Target, replicative DNA helicase loader DnaB: MLNLLNDPDFMQKCETVSPLDMVKYLTGGNIRGLEKIALGALANRKQLPPNVVNVLIVYFFSTFANKVYDRNDLARLYDYWASNHVYSFGKAQEMTAEDIEKVLAGLK

Starting antibody Fv, numbered sequentially along each chain: VH: QVQLVQSGAEVKKPGASVKVSCKASGYTFTKYGMNWVRQAPRQGLEWMGMINPKSGDTRYAQKFKDRVTMTRDTSTSTVYMELSSLRSEDTAVYYCARGVSPTGPLYFNYWGQGTLVTVSS VL: DIVMTQTPLSLSVTPGQPASISCRSSESLQLNQFFDFLYWYLHKPGQPPQLLIYLAPWHRSGVPDRFSGSGSGTDFTLKISRVEAEDVGVYYCMQSIKEPPTFGGGTKVEIK

Predicted starting complex, target first:
Amino acid sequence: MLNLLNDPDFMQKCETVSPLDMVKYLTGGNIRGLEKIALGALANRKQLPPNVVNVLIVYFFSTFANKVYDRNDLARLYDYWASNHVYSFGKAQEMTAEDIEKVLAGLK
Amino acid sequence: QVQLVQSGAEVKKPGASVKVSCKASGYTFTKYGMNWVRQAPRQGLEWMGMINPKSGDTRYAQKFKDRVTMTRDTSTSTVYMELSSLRSEDTAVYYCARGVSPTGPLYFNYWGQGTLVTVSS
Amino acid sequence: DIVMTQTPLSLSVTPGQPASISCRSSESLQLNQFFDFLYWYLHKPGQPPQLLIYLAPWHRSGVPDRFSGSGSGTDFTLKISRVEAEDVGVYYCMQSIKEPPTFGGGTKVEIK
Repeated sequence: MLNLLNDPDFMQKCETVSPLDMVKYLTGGNIRGLEKIALGALANRKQLPPNVVNVLIVYFFSTFANKVYDRNDLARLYDYWASNHVYSFGKAQEMTAEDIEKVLAGLK
Repeated sequence: QVQLVQSGAEVKKPGASVKVSCKASGYTFTKYGMNWVRQAPRQGLEWMGMINPKSGDTRYAQKFKDRVTMTRDTSTSTVYMELSSLRSEDTAVYYCARGVSPTGPLYFNYWGQGTLVTVSS
Repeated sequence: DIVMTQTPLSLSVTPGQPASISCRSSESLQLNQFFDFLYWYLHKPGQPPQLLIYLAPWHRSGVPDRFSGSGSGTDFTLKISRVEAEDVGVYYCMQSIKEPPTFGGGTKVEIK
């Protein structure tokens, strides 16, 4: 699932839709449990542009679709990208080349 | 501009082997998985397996695992599927299909033109 | 293996009229409330199969708006709001939540 970001067609959708619409489309409008908590942690963060946030959301949840993660891991990754000045769609695409699990391990 | 061009039709006898090639162009060959899907006459589509072009690692459907070998040549951006011990029920059109995931089948956004393999005595 | 059941097996449609194709899976195609791993392909005569819709409702770029995918879990629908001559072919759903990916039996769409 990490590899959705290999599809230029899907990346075009990340460029153009709002994060709210992205979450609705990814979840069929029904978010429960840990995913809701993780996404809720982003509500007060305004550092990253919406198209970057879309890449972050897809990158994270396609990696952890069938794996365990900490409820704070999405917010940790957000703050890591913000600290690395990931303010453009192109930079966000570059960041998805990193091993997200190794990155998160280094942040804990 | 992504293109997948397959080798031509083949006629084989039962017990023989066939090796179908699929040459990729218009994209980074090692970034995407290459899958093989076949369609026998009057039947649906059937996934046979895939190869990761970067590592050479393969995944085969259980039905074919003892008879199929998939390989690649990164210098020519070409993948190969070899099916051995052919039977008449192996008569089908064989497609290569580029998957968005290099490590497992996900969905196939580009397909080759197909290669008809006919197995007859 | 996950069994994919398509209905109907064939449709004969007057040009400009709607068509609806159902796909049902033997297991849920949704993992952790994200992504329905359901795809629609069109196999036109004389051409390779082409991807129309991925992850249940997402249009591939260049697919006309008259195509729409819907559904979640085990029940999915492909609708064509106004069938055109170029839409003739066999439509297949596919799942990829579990290996091996498996296809539905196909729905042949014809113009009458």

All structures and outcomes below were predicted by a model, and none was checked by experiment.

## Mutant 1

H:Y32W was combined with L:F35T (H: and L: mark the heavy and light chains; target residues have no prefix). H:Y32 had touched N6 and hydrogen-bonded to its backbone, while L:F35 had rested against L4, L26 and S62. The pair was predicted to be very harmful relative to the start, which remained the working design. No reliable binding pose emerged. Threonine may have been too small and polar for the leucine patch, but neither substitution was tried alone.

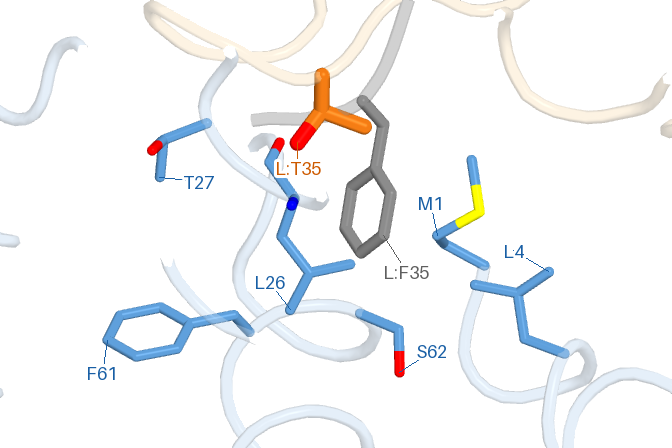
L:F35T overlaid on the starting pose near L4, L26, F61 and S62, with the old side chain gray, the new one orange and target residues blue. These views use one predicted model apiece and draw its polar contacts as dashes; only those that persist from model to model count as bonds in the text.

## Mutant 2

L:F34P replaced a ring that had contacted L26, T27, E35, L39 and F61. This was predicted to be harmful. The complex could not be modelled with confidence, but proline probably covered less of this largely hydrophobic surface and may have distorted CDR-L1.

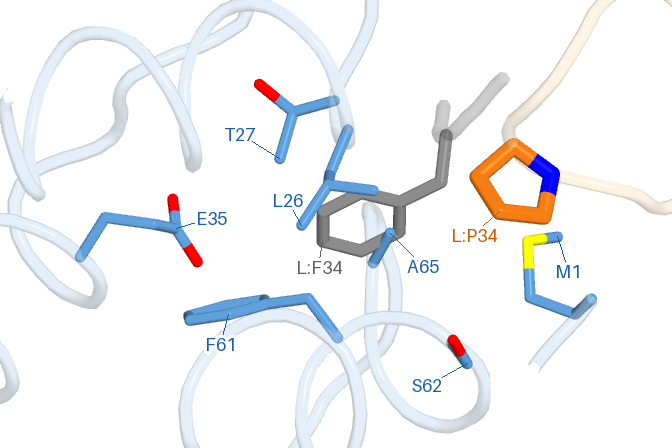
L:F34P beside L26, T27, E35 and F61.

## Mutant 3

In CDR-L2, L:W58L exchanged a tryptophan lying against F10, K13, M22 and Y25. Predicted to be very helpful, it entered the working design. Leucine kept all these neighbours except M22, while L:P57 gained contact with Y25, and L:F34 with I31 and I57. The bulky indole may have kept the light chain from settling closely.

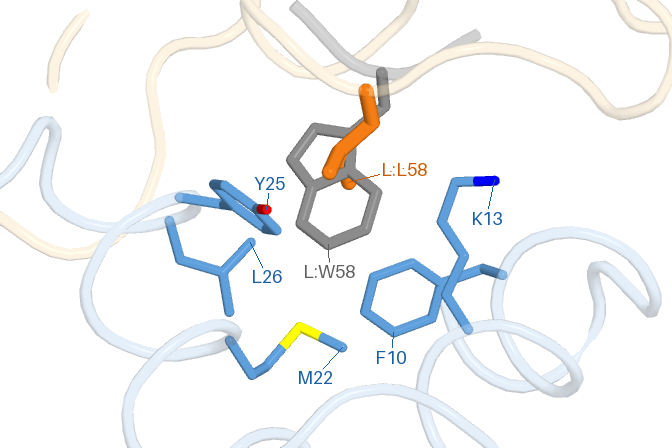
L:W58L among F10, K13, M22, Y25 and L26.

## Mutant 4

L:H59W altered a residue whose backbone had hydrogen-bonded to K13. The substitution was predicted to be harmless but offered no clear gain, and it was not kept. Tryptophan preserved the bond and leaned on K13 and Y25, whereas L:Y54 and L:L58 lost their packing against K13. These effects plausibly cancelled.

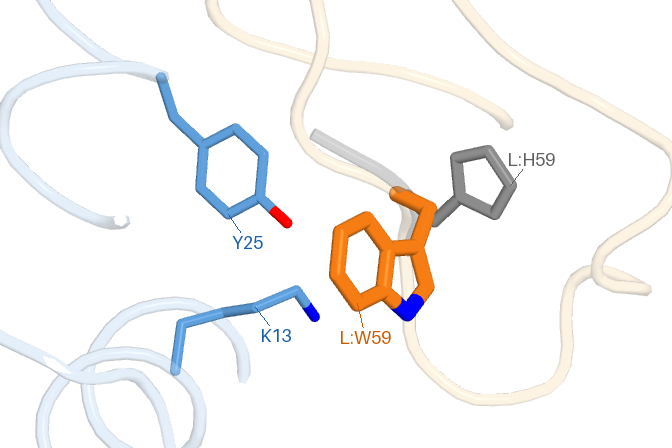
L:H59W next to K13 and Y25.

## Mutant 5

L:L58F and L:H59R were made together. The leucine had touched F10, K13 and Y25, and the histidine backbone had bonded to K13. The combination was predicted to be helpful and became the working design. Phenylalanine added M22 and L26, and arginine retained the backbone bond, although L:F34 lost I57 and L:Y54 lost K13. A phenyl ring may have filled the site without tryptophan's bulk, but arginine could also have contributed.

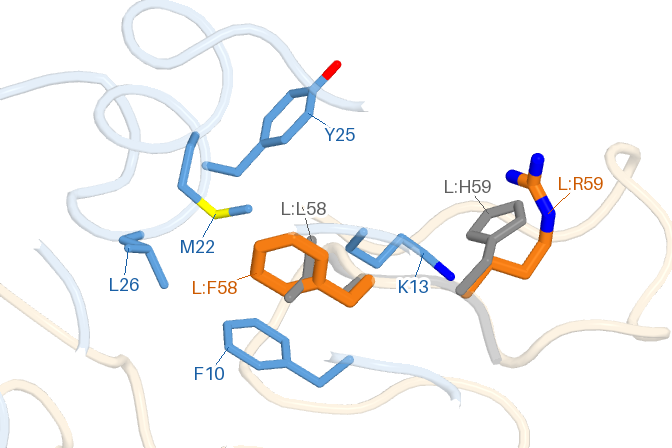
L:L58F and L:H59R with F10, K13, M22, Y25 and L26.

## Mutant 6

H:V100P accompanied L:F37L. H:V100 had contacted D7 and bonded through its backbone to N6; L:F37 had no consistent partner. The predicted effect was harmful. Proline kept the N6 bond but lost D7, and L:L37 only grazed L2. H:L106 and L:L31 gained contact with L2, but H:K31 released N6 and L:Q30 lost its bond to T27. The losses apparently outweighed the new packing.

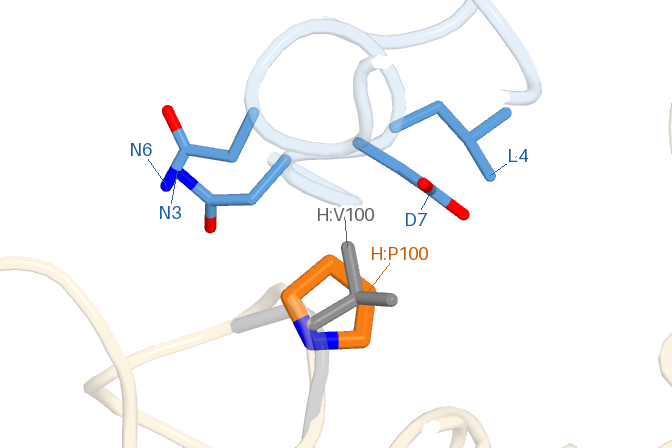
H:V100P near N3, L4, N6 and D7.

## Mutant 7

L:Q30Y and L:L31M changed a glutamine bonded to the T27 backbone and a leucine touching A65. Together they were predicted to be strongly harmful. The binding geometry was left uncertain. Tyrosine may have been unable to reproduce glutamine's hydrogen bond, though methionine's part was unknown.

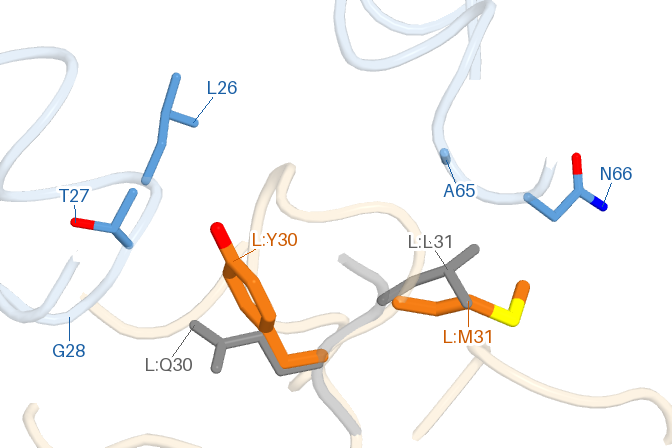
L:Q30Y and L:L31M overlaid on the working design's pose near T27, G28 and A65.

## Mutant 8

L:F58I replaced the ring set among F10, K13, M22, Y25 and L26. The substitution was predicted to be harmful. Isoleucine no longer reached M22 or L26. L:S61 gained a hydrogen bond to K13, but H:P102 lost contact with N3 and L:Q30 lost its T27 bond. Because L:R59 was unchanged, this suggested that phenylalanine itself suited the site better than a shorter, branched side chain.

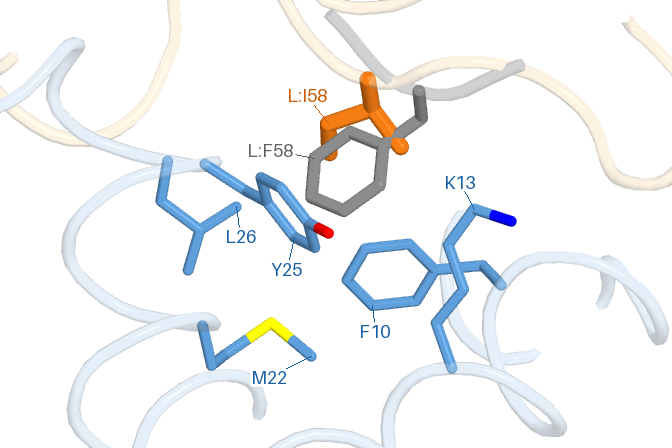
L:F58I among F10, K13, M22, Y25 and L26.

## Mutant 9

H:P102S was paired with L:F58Y. The proline had touched N3, and the phenylalanine F10, K13, M22, Y25 and L26. A very harmful effect was predicted, and no dependable complex was obtained. Burying a hydroxyl in a mostly nonpolar site, or loosening CDR-H3 by removing proline, could have been responsible.

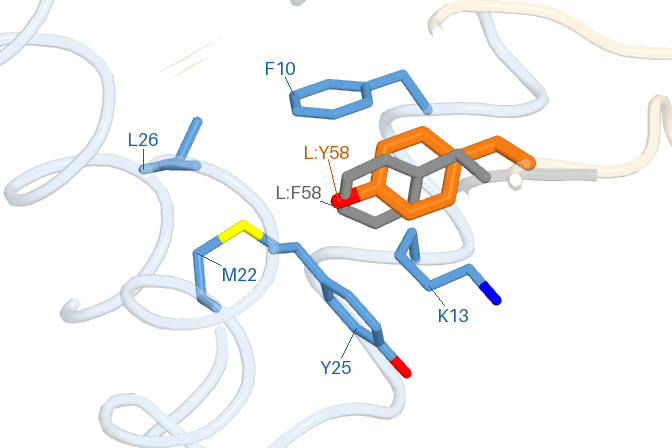
L:F58Y with F10, K13, M22, Y25 and L26.

## Mutant 10

L:F35M changed a residue that had contacted L4, L26, F61 and S62 and shared a backbone hydrogen bond with L26. This substitution alone was predicted to be very harmful. The antibody could not be placed reliably. Since methionine is also nonpolar, the site probably depended on the ring's flat, rigid shape as well as its hydrophobicity.

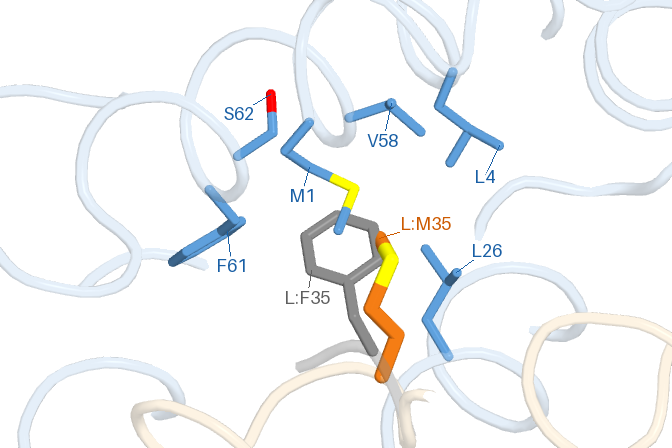
L:F35M overlaid on the working design's pose near L4, L26, F61 and S62.

## Mutant 11

L:F34P was joined by the framework substitution L:Y54H. L:F34 had contacted L26, T27, I31, E35, L39 and F61, while L:Y54 had lain against D9 and F10, bonding to D9 and the F10 backbone. The pair was predicted to be severely harmful and gave no trustworthy pose. Proline had already been unfavorable alone, and the shorter histidine may also have fallen short of tyrosine's bonding partners.

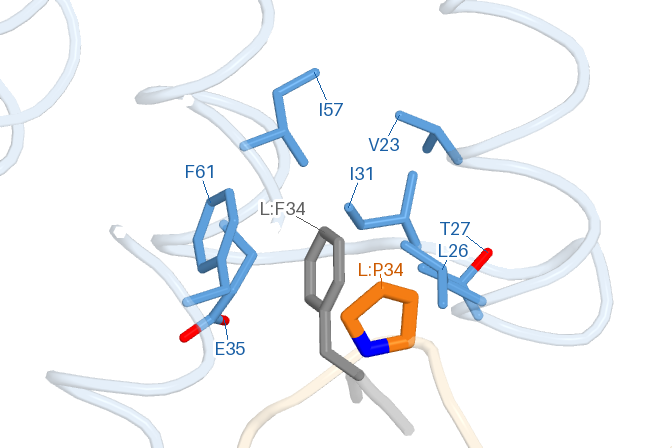
L:F34P overlaid on the working design's pose near L26, T27, I31, E35 and F61.

## Mutant 12

L:Q33G and L:D36I both lay in CDR-L1. The glutamine had touched I31 and R32 and bonded to E35 and the R32 backbone; the aspartate had only brushed L26 and G28. The pair was predicted to be helpful, and both joined the working design. Isoleucine rested on T27, while glycine made marginal contact with T27 and N30. L:N32 lost its packing against A65, and L:F35 its backbone bond to L26. Added loop freedom, or removal of a charge beside a hydrophobic patch, may have outweighed the lost bonds.

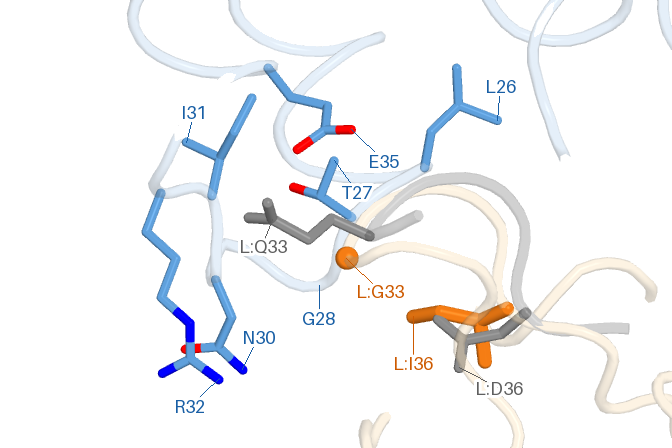
L:Q33G and L:D36I near T27, G28, N30, I31, R32 and E35.

## Mutant 13

L:F35L came with L:Y54W. The phenylalanine had contacted L2, L4, L26, F61 and S62, and the tyrosine had touched and bonded to D9 and F10. The result was predicted to be very harmful. Leucine restored the backbone bond to L26 but reached only L26 and S62. Tryptophan lay against D9, F10 and K13 without hydrogen bonds. Elsewhere, H:P102 lost N3, L:F34 lost I31 and L:I36 lost T27. Thinner packing and missing polar bonds may both have mattered.

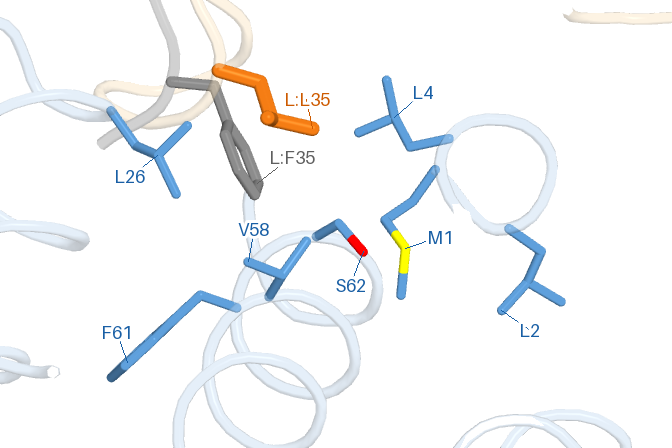
L:F35L beside L2, L4, L26, F61 and S62.

## Mutant 14

L:N32F and L:R60N replaced an asparagine bonded to the A65 backbone and an arginine that scarcely reached D9. They were predicted to be highly harmful, leaving the pose unresolved. Phenylalanine's inability to form a side-chain hydrogen bond, or the loss of positive charge near D9, might explain this.

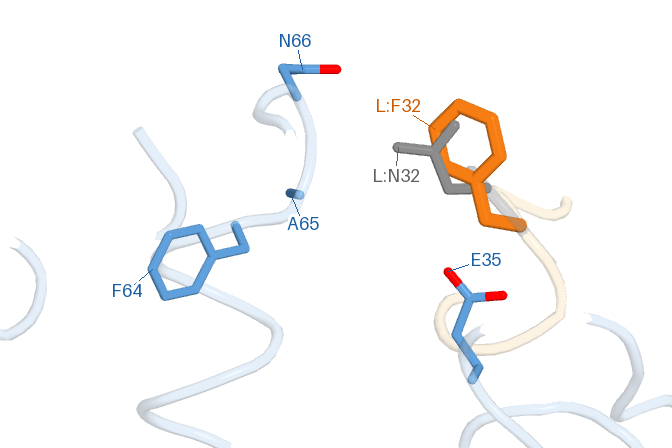
L:N32F overlaid on the working design's pose near E35, F64, A65 and N66.

## Mutant 15

H:V100T was made with L:F34H. The valine had touched D7 and bonded through its backbone to N6, and the phenylalanine had contacted L26, T27, I31, E35 and F61. This mutant was predicted to be very harmful. Threonine preserved valine's contacts, but histidine retained only E35 and F61. L:I36 lost T27, although L:F35 regained its backbone bond to L26. The smaller, more polar ring seemed the likelier cause, though it was not tested alone.

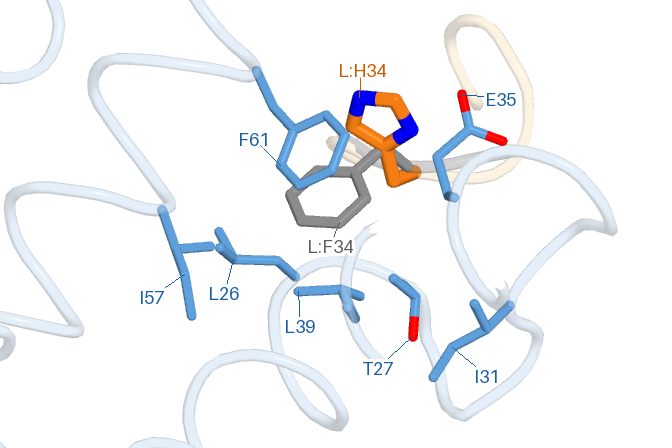
L:F34H among L26, T27, I31, E35 and F61.

## The resulting design

The best design was mutant 12, which carried L:Q33G, L:D36I, L:W58F and L:H59R and was predicted to be far better than the start, with a confidently modelled interface.

Its sequence: VH: QVQLVQSGAEVKKPGASVKVSCKASGYTFTKYGMNWVRQAPRQGLEWMGMINPKSGDTRYAQKFKDRVTMTRDTSTSTVYMELSSLRSEDTAVYYCARGVSPTGPLYFNYWGQGTLVTVSS VL: DIVMTQTPLSLSVTPGQPASISCRSSESLQLNGFFIFLYWYLHKPGQPPQLLIYLAPFRRSGVPDRFSGSGSGTDFTLKISRVEAEDVGVYYCMQSIKEPPTFGGGTKVEIK

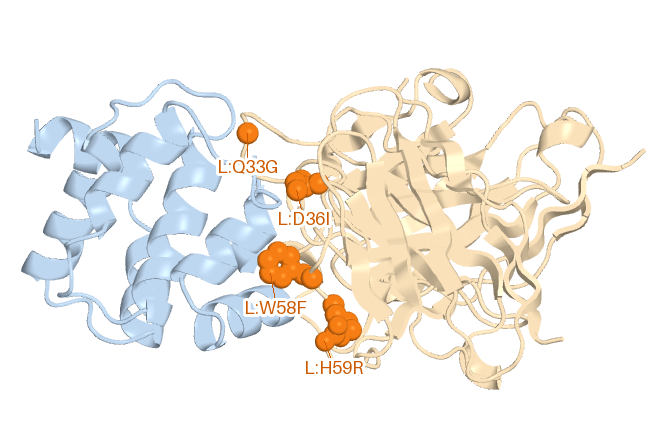
The whole final complex, with the target pale blue, the binder pale orange and side chains that differ from the start as orange spheres.

The predictions favored phenylalanine at L:34, L:35 and L:58, covering the hydrophobic surface around L26: L:F34 toward I31 and F61, L:F35 toward L2, L4 and F61, and L:F58 toward F10, M22 and Y25. Around this core, L:Y54 hydrogen-bonded to D9 and F10, the amides L:Q30 and L:N32 to the target backbone, and H:K31, H:Y32, H:V100, H:S101 and H:Y107 to the stretch containing N3, N6 and D7. Those that were varied changed only in pairs, so their individual importance remained uncertain. Glycine at L:33 and isoleucine at L:36 were favored together, while L:59, which bonded through its backbone, accepted quite different side chains.

The predictions argued against proline at L:34, non-aromatic side chains at L:35, and tryptophan or isoleucine at L:58. On the weaker evidence of paired substitutions, they also disfavored more polar rings in the core and the removal of hydrogen-bonding side chains at L:30, L:32 and L:54.